Target, a toxin-activating lysine-acyltransferase from Morganella morganii: MLKDIKNLRLIAPSLFPENSWSEAEVFGAMVWLWNKHSKYKLTAIDVASESLLAIIRSNNFALVVIDNKPIGYINWAYMNDNESNDYINNRMTYIEAVGKIEKSESKKTWVLSWFVPESTNYNKSVAKNNLLIKRIAKEVIFSEEIVYVIWHHHKKRNIVKKFKGLSVNKI

Starting binder, a 117-residue nanobody (VHH): QVQLVESGGGLVQPGGSLRLSCAASRSILGRPVVGWYRQAPGKERESVASHVPYIEPYYADSVKGRFTISRDNAKNTVYLQMNSLKPEDTAVYYCTTRKGPRGWTSWGQGTQVTVSS

Computed backbone of the complex, before any changes:
């Protein structure tokens, strides 16, 4: 039942460490996505560049592109309980968290950004794009892995959610 | 943990075709990333093709349109169909599979492909 979606590309360097990819292409795609968001599009270019280049250089991102147009991305870091607590309580900056790239058994996988803007052209619904990215994250990127996600809710800064990736077991 | 055994290599004339197979010792359903790499004498190993579920396969520019990666999860086998072979395709071809960003890449022993008149 798993069928490939025509013209669907995934750029995820830590999943495909020897595949060719372009920093400039990914940067442009992420800027494209930020420009589709009512608040992020107002970010000064030097501020946006600092954040986006940090994500790109971490290698811990997954950019989803359909018909040569980006639909969204996620990025993640590896943090132990002290580090994640520091991040959640604003004792660690976003860019410092993005820099937590060391993989070890004492560190958990934390999704830091889950960026799917409202006005992508591919699917006319943010919900459909988000479902696709969720399926890719659970079945492809983090198969059988426990992943923690930082989420903002109401007036609270961070609410932590977690999920376990799925095994792909259909032909 | 997963052992990979490549087969189907050999000597072929320019313009010919070969189909490489990679048999896995265990189910590859929990290892969604599959790929083929090659290494020619005196060169670095390069990614030739890779695939994950839902996503269009990746191909290096040098093989795009000529090579096709596929998988048969029921047979725990990954394939590389190589058409219109050129002398520059001469290399040892390695099958790979990978679970995720944390997972270790499994490699086969390689199979030699030689394209020569």
């Amino acid at each position: 039942m798993l069928k490939d979606i025509k013209n669907l590309r995934l750029i995820a360097p830590s999943l495909f460490p020897e595949n060719s990819w372009s920093e400039a292409e990914v940067f442009g795609a992420m800027v494209w996505l930020w420009n589709k968001h009512s608040k992020y599009k107002l970010t000064a270019i030097d501020v946006a560049s600092e954040s986006l280049l940090a994500i790109i250089r971490s290698n811990n991102f997954a950019l989803v592109v359909i018909d040569n147009k980006p639909i969204g991305y996620i990025n993640w870091a590896y943090m132990n309980d002290n580090e994640s607590n520091d991040y959640i309580n604003n004792r660690m900056t976003y860019i410092e968290a993005v820099g937590k790239i060391e993989k070890s058994e004492s560190k958990k996988t934390w999704v830091l950004s889950w960026f799917v803007p409202e006005s992508t052209n591919y699917n006319k619904s943010v919900a459909k794009n988000n479902l696709l990215i969720k399926r890719i994250a659970k079945e492809v990127i983090f198969s059988e892995e426990i992943v923690y996600v930082i989420w903002h809710h109401h007036k609270k800064r961070n609410i932590v959610k977690k999920f376990k990736g799925l095994s792909v077991n259909k032909i | 943990q997963v052992q990979l055994v490549e087969s189907g290599g050999g000597l072929v004339q320019p313009g010919g075709s070969l189909r490489l197979s990679c048999a896995a010792s265990r189910s590859i359903l929990g290892r969604p990333v599959v790929g083929w790499y090659r290494q020619a004498p005196g060169k670095e190993r390069e990614s030739v093709a890779s695939h994950v579920p839902y996503i269009e396969p990746y191909y290096a520019d040098s093989v795009k349109g000529r090579f096709t990666i596929s998988r048969d999860n029921a047979k725990n086998t990954v394939y590389l169909q190589m058409n219109s072979l050129k002398p520059e395709d001469t290399a040892v071809y390695y099958c790979t599979t990978r679970k995720g960003p944390r997972g270790w890449t499994s490699w086969g022993q390689g199979t030699q492909v030689t394209v020569s008149s």

At the outset, the nanobody's CDR2 lies along the target's N-terminal stretch, including the Leu8–Leu10 strand. CDR3 reaches target Leu15, Trp76, Ile141 and Glu145, CDR1 sits by target Phe16, Val140 and Val168, and the framework meets target Glu18 and Asn19. Numbering is sequential along each chain and follows no antibody scheme.

Every structure and binding verdict here comes from computation, with no experimental measurement behind it. Swaps are always in the nanobody, and each design is compared with the parent, meaning the best design so far.

The first design is Leu29→Ile/Pro32→Phe/Ile55→Leu. In CDR1, Leu29 rests on target Val168 and Asn169, and Pro32 on Val140 and Ser143. In CDR2, Ile55 lies against target Leu8, Arg9, Leu10 and Ile136. This design ranks far worse. Ile29 finds no lasting partner, Phe32 touches target Ser143 and Val168, and Leu55 trades Arg9 and Ile136 for Phe16. The nanobody shifts, and its framework Ser47 lets go of target Asn19. The new shapes may not fit the original seating, but no single swap can be blamed.

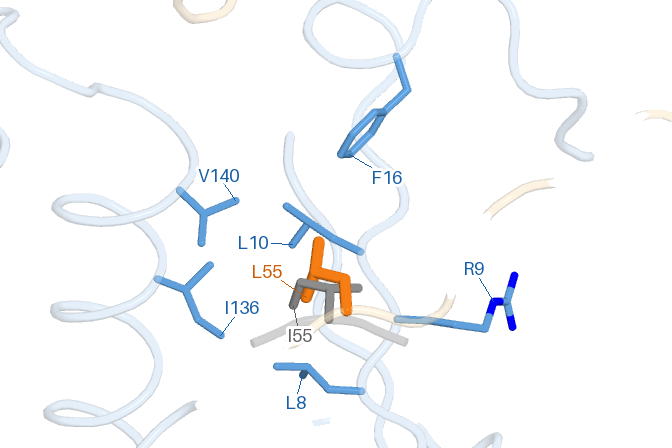
Ile55→Leu near target Leu8, Arg9, Leu10 and Ile136, with the old side chain gray, the new one orange and target residues blue. Here and below, any dashes link polar atoms that lie close in one sampled model; the text counts only contacts that most of the models share.

Next comes Leu29→Ala/Tyr54→Thr. Leu29 has the contacts just described. Tyr54, in CDR2, lies against target Leu2, Arg135 and Glu139, hydrogen-bonds to Glu139, and uses its backbone to bond with Asp4 and Ile5. Predicted binding is reduced. Ala29 makes a backbone hydrogen bond with target Val168, but Thr54 touches only Leu2 and Lys3. Threonine is probably too short to bridge the target's N-terminus and its Glu139 helix, though the other swap may contribute.

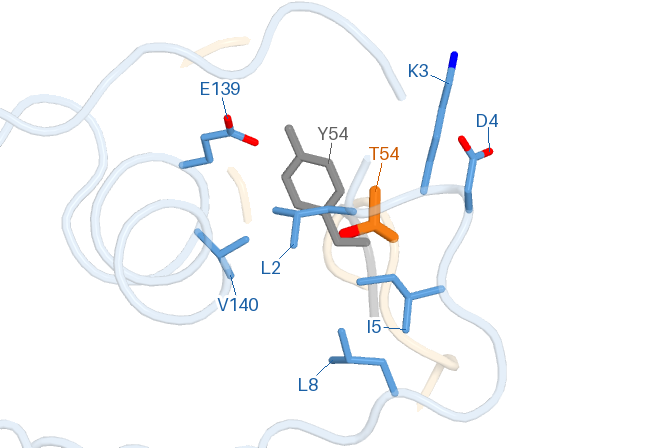
Tyr54→Thr among target Leu2, Lys3, Asp4, Ile5 and Glu139.

Lys99→Glu reverses the charge of a CDR3 residue that forms a salt bridge with target Glu144. The swap is expected to hurt badly, and the complex can no longer be modelled with confidence. There are no new contacts to inspect, but repulsion is a reasonable inference, since an acid would now face target Glu144, with Glu145 next door.

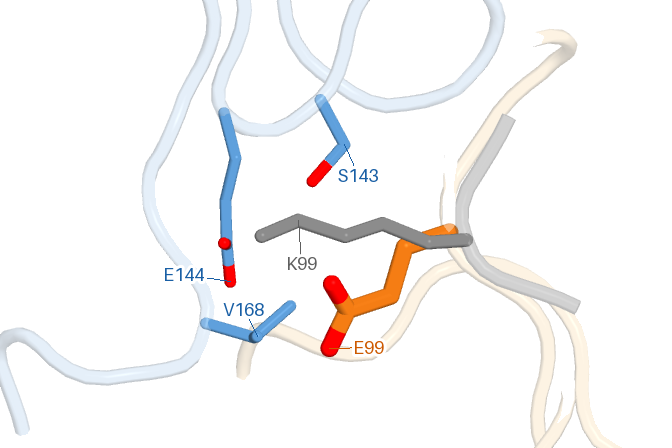
Lys99→Glu beside target Ser143 and Glu144.

Ile55→Val removes one carbon from the side chain that touches target Leu8, Arg9, Leu10 and Ile136. It ranks better and becomes the parent. Val55 keeps the strand contacts and gives up Ile136, while the nanobody's Leu29 loses target Asn169. The contacts alone don't explain the gain. Possibly the smaller residue, still branched at its beta carbon, sits more comfortably against the strand.

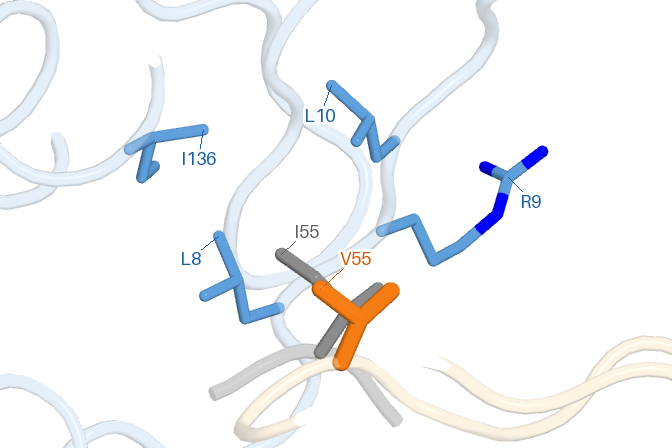
Ile55→Val with target Leu8, Arg9, Leu10 and Ile136.

Leu29→Pro/Tyr54→Asp/Arg102→His touches all three CDRs. In this parent, Leu29 only grazes target Val168 and Ile171, and Tyr54 contacts Leu2 and Val140 while bonding to Glu139. Arg102 leans on target Tyr78, hydrogen-bonds to Thr109 and the backbones of Ser104 and Lys107, and pairs with Glu145. Predicted binding is sharply reduced, and the nanobody moves. Pro29 meets target Glu144, Asp54 reaches only Leu2 and Lys3, and His102 contacts Tyr78 and Lys103. Shortening both 54 and 102 probably costs their distant polar partners, although the effects can't be separated.

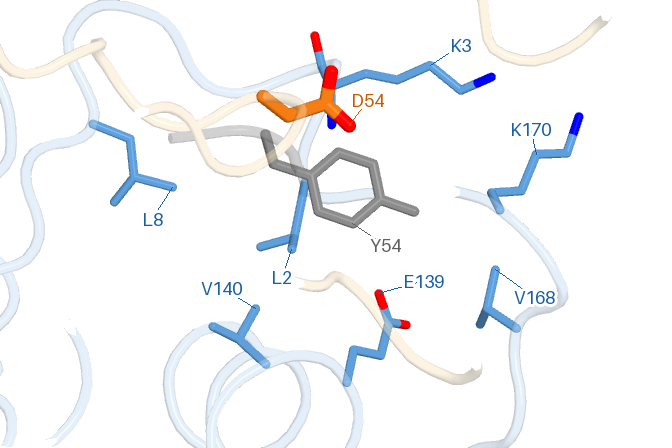
Tyr54→Asp near target Leu2, Lys3, Glu139 and Val140.

Pro53→Val alters a CDR2 residue that currently rests on target Ile171. The design ranks worse. Val53 just brushes target Val140, and the nanobody's framework Tyr37 loses its hydrogen bond to the backbone of target Pro17. Removing proline may change how the loop sits in this particular parent.

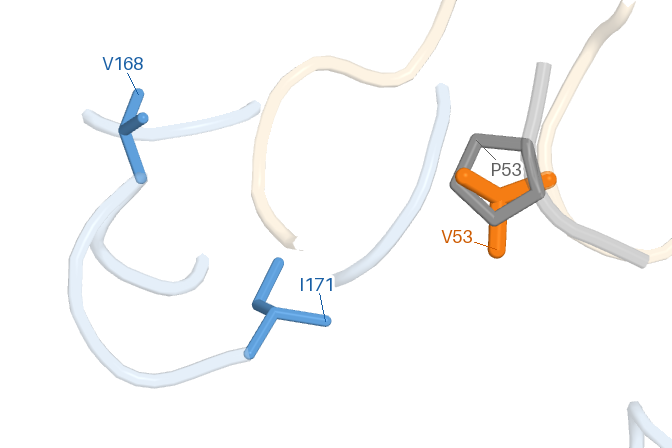
Pro53→Val beside target Val168 and Ile171.

In CDR3, Pro101→Tyr replaces a residue nestled among target Ser14, Leu15, Trp76 and Ile141, with a backbone hydrogen bond to Lys103. This is expected to hurt a great deal. Tyr101 touches target Leu15, Tyr78 and Phe142 but loses Trp76, Ile141 and the Lys103 bond. Framework bonds to target Pro17 and Asn19 also disappear. The pocket is largely hydrophobic, but it seems too small for the aromatic ring.

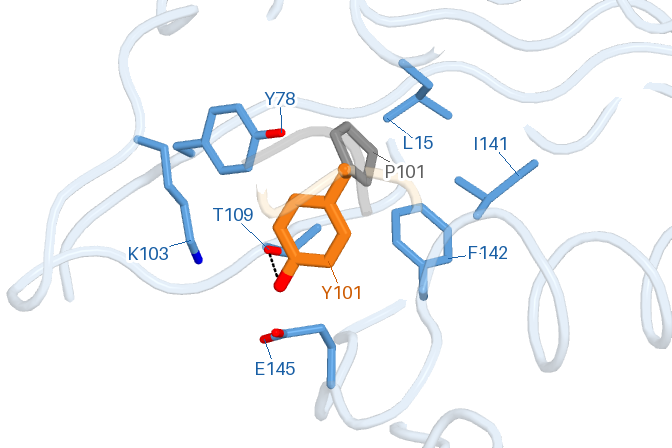
Pro101→Tyr among target Leu15, Tyr78, Ile141 and Phe142.

The next design is Glu56→Gly/Tyr58→Thr/Arg102→Tyr. In CDR2, Glu56 contacts target Asn7 and pairs backbones with Leu8, while Tyr58 lies on Asn19 and Ser20 and bonds to the Ser20 backbone. Arg102 has its network around target Thr109 and Glu145. The result ranks far worse, with no reliable binding geometry. Glycine may loosen the strand pairing, threonine lacks tyrosine's reach, and tyrosine cannot make arginine's salt bridge. Any of these could be responsible.

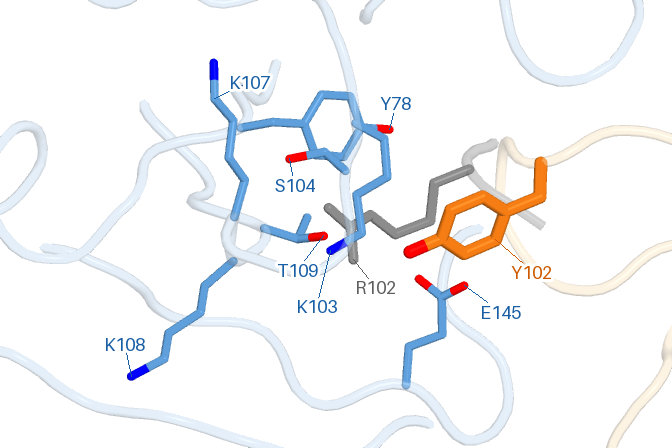
Arg102→Tyr with target Tyr78, Ser104, Lys107, Thr109 and Glu145.

Leu29→Ser/Lys99→Pro/Pro101→Val changes the marginal contact with target Val168 and Ile171, the salt bridge to Glu144, and the residue in the Leu15/Trp76 pocket. Predicted binding is improved, so all three swaps carry forward. Ser29 touches target Asn169, and Pro99 skims Leu15. Val101 retains Leu15, Trp76, Ile141 and the Lys103 bond, and adds Phe142 and a backbone hydrogen bond with Ile141.

Valine has the backbone NH that proline lacks, which offers a plausible reason, though credit belongs to the set. The gain comes despite losing the salt bridges to target Glu144 and Glu145. That suggests the earlier trouble with Glu99 involved the added negative charge more than the missing lysine.

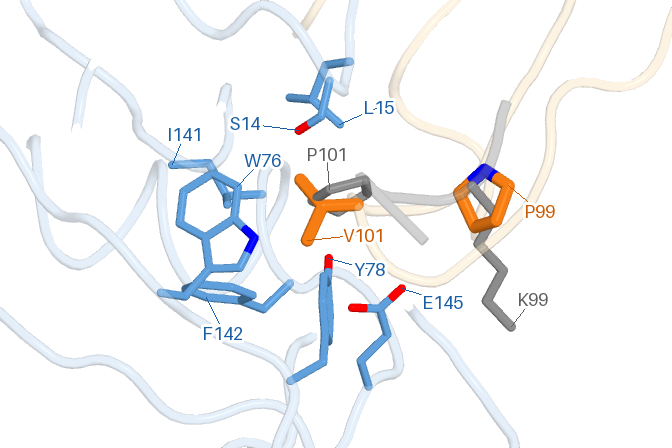
Pro101→Val and Lys99→Pro near target Leu15, Trp76, Ile141 and Phe142.

Val101→Leu adds a carbon to the residue now sitting against target Leu15, Trp76, Ile141 and Phe142. It ranks worse. Leu101 keeps those partners and both backbone bonds, and even adds Ser14. However, the nanobody's Tyr37 and Ser47 lose their hydrogen bonds to target Pro17 and Asn19, as happened with Tyr101. Extra bulk in this pocket may prop the framework away from the target.

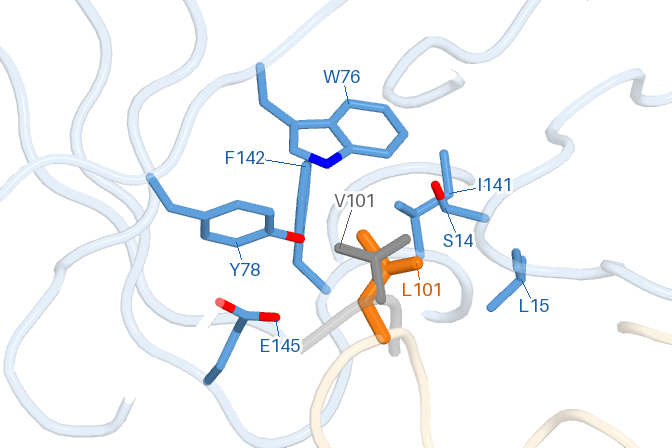
Val101→Leu among target Ser14, Leu15, Trp76, Ile141 and Phe142.

With Val33→Tyr/Pro53→Val, the residues replaced are Val33 in CDR1, which sits on target Leu15 and Phe16, and Pro53, now against Val140. Predicted binding drops steeply. Tyr33 holds only Phe16, Val53 touches target Val168, and the framework bonds to Pro17 and Asn19 go again, despite new hydrogen bonds elsewhere. Crowding by the tyrosine is plausible, but Val53 has already cost something by itself.

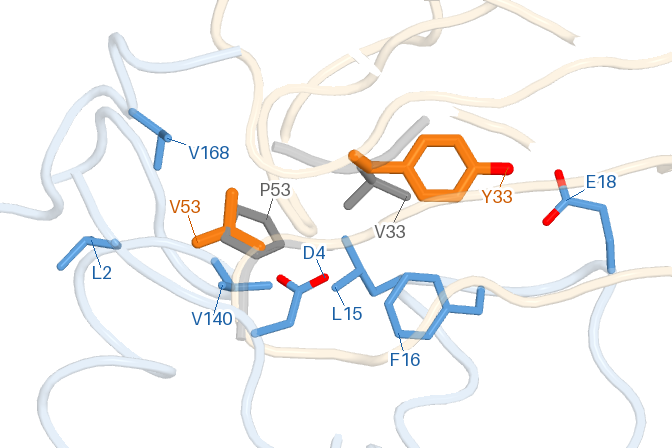
Pro53→Val and Val33→Tyr near target Leu15, Phe16, Val140 and Val168.

Pro53→Lys puts a long, charged side chain where proline meets target Val140. The swap is expected to hurt. Lys53 does form a salt bridge with target Glu139, but the Val140 contact goes, and the nanobody's Tyr54 slips off target Ile136. An exposed ion pair competes with water and may not repay the lost packing.

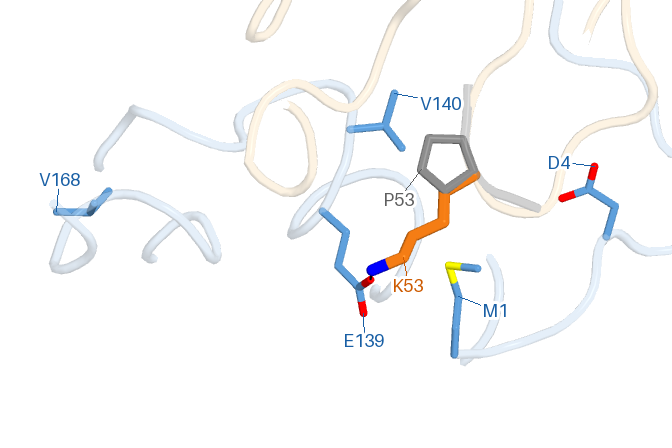
Pro53→Lys beside target Glu139 and Val140.

Trp104→Pro removes a large CDR3 ring that rests on target Lys103. Predicted binding is essentially unchanged, and the parent stays. Pro104 has no consistent contact with the target, and a few contacts elsewhere lapse as well. The tryptophan apparently contributes little at this edge of the site.

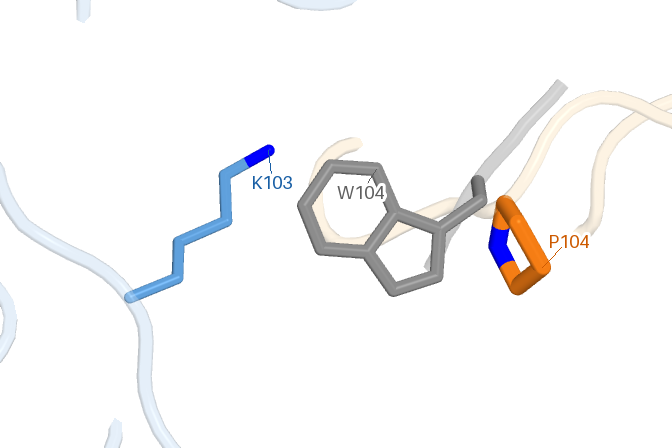
Trp104→Pro next to target Lys103.

Then there is Pro57→Ala/Arg98→Leu. Pro57, in CDR2, only grazes target Asp4. Arg98, in CDR3, lies on target Leu15, close to the like charge of Lys103. This design ranks much worse. Ala57 has no stable partner and Leu98 still touches Leu15, so the contacts say little about the size of the drop. Proline may be shaping CDR2, or arginine's polar tip may matter. Either way, removing the apparent charge conflict doesn't rescue the pair.

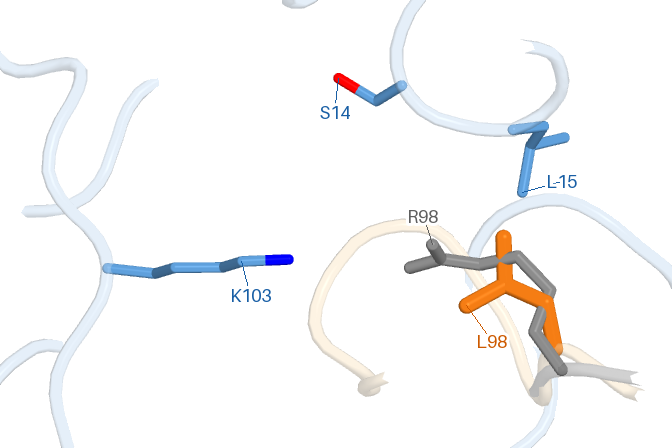
Arg98→Leu with target Ser14, Leu15 and Lys103.

Pro32→Val/Val55→Ile/Tyr58→Pro changes the residues on target Val140 and Ser143, on the Leu8–Leu10 strand, and on Asn19, respectively. Predicted binding is reduced. Val32 touches target Val168, Ile55 holds Leu8 and Leu10 without Arg9, and Pro58 makes no dependable contact. The nanobody shifts and its Ser47 also leaves target Asn19. Losing hold of that loop is a likely cost, and the outcome is consistent with the earlier preference for valine at 55.

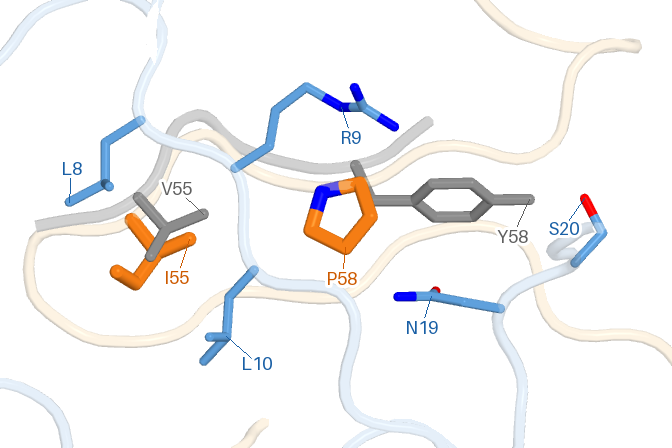
Val55→Ile and Tyr58→Pro near target Leu8, Arg9, Leu10, Asn19 and Ser20.

Pro32→Lys/Pro53→Val replaces two prolines that both touch target Val140, with Pro32 also on Ser143. The pair ranks better and becomes the parent. Lys32 lies against target Val168 without making a salt bridge, and Val53 has only a glancing contact with Val140. Elsewhere, the nanobody's Tyr58 regains target Ser20, its Arg98 regains Pro17, and its Arg102 regains Tyr78.

The benefit may come from a subtle reseating of the loops. Val53 was unfavorable alone in an earlier parent, so its effect seems to depend on context, and Lys32 is never tested separately.

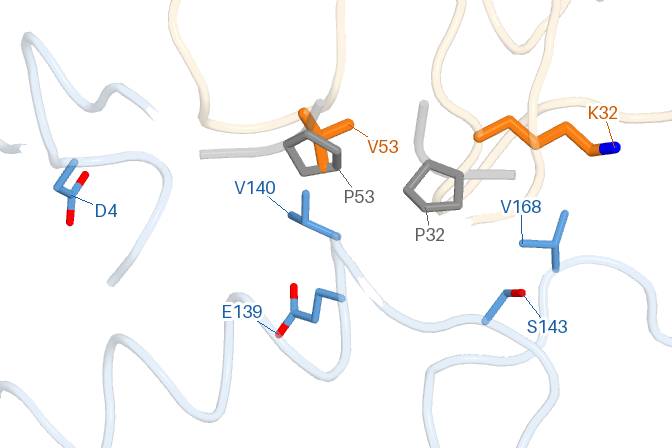
Pro32→Lys and Pro53→Val near target Val140, Ser143 and Val168.

Val33→Ala/Ser50→Lys/Tyr58→Phe involves the residue on target Leu15 and Phe16, a CDR2 serine hydrogen-bonded to Asn19, and the tyrosine bonded to the Ser20 backbone. The combination is expected to hurt severely, and no trustworthy complex emerges. Alanine offers less hydrophobic surface, lysine may be too long for the serine's place, and phenylalanine lacks the hydroxyl. All three act on the same stretch of target, so their shares are unknown.

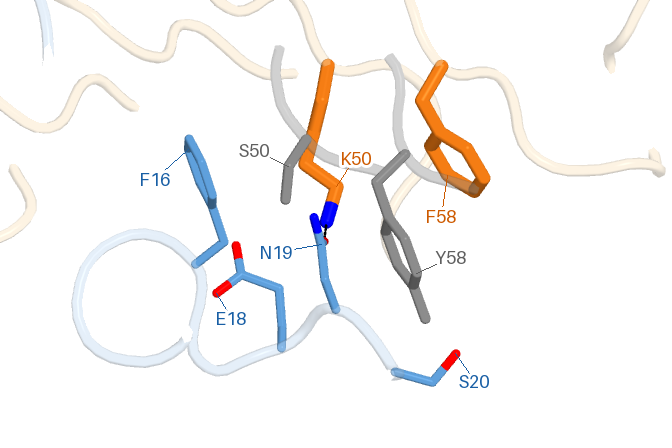
Ser50→Lys and Tyr58→Phe beside target Phe16, Glu18, Asn19 and Ser20.

The best design overall carries Leu29→Ser/Pro32→Lys/Pro53→Val/Ile55→Val/Lys99→Pro/Pro101→Val. It ranks far better than the start, and its interface is predicted with confidence.

Final sequence: QVQLVESGGGLVQPGGSLRLSCAASRSISGRKVVGWYRQAPGKERESVASHVVYVEPYYADSVKGRFTISRDNAKNTVYLQMNSLKPEDTAVYYCTTRPGVRGWTSWGQGTQVTVSS

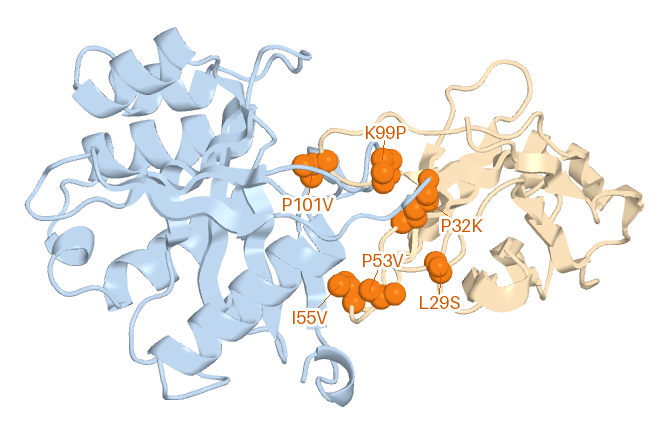
The whole final complex, with the target pale blue, the nanobody pale orange and side chains that differ from the start as orange spheres.

For this target, the predictions favor compact hydrophobic residues in two places. Nanobody Val55 suits the target's Leu8–Leu10 strand, and Val101 suits the pocket of Leu15, Trp76, Ile141 and Phe142, where its backbone also bonds to Lys103 and Ile141. Single swaps show valine outranking a slightly larger residue at both positions.

The models also favor keeping side chains with reach: nanobody Tyr54 for target Glu139, Tyr58 for Ser20, and Arg102 for Thr109, Glu145 and the nearby backbone. Val33 covers target Leu15 and Phe16, Glu56 pairs backbones with Leu8, and Arg98 bonds to Ser14. The evidence for these is weaker, because they are only changed in combinations. Nanobody Tyr37, Arg45, Ser47 and Ser50 supply polar partners for the target's Pro17–Asn19 loop, and losses there recur in lower-ranking designs.

The predictions argue against bulk at nanobody position 101, an acid at 99 facing target Glu144, and a lysine at 53 even though it reaches Glu139. Position 104 appears tolerant, and valine at 53 is favored only in the design that also has Lys32.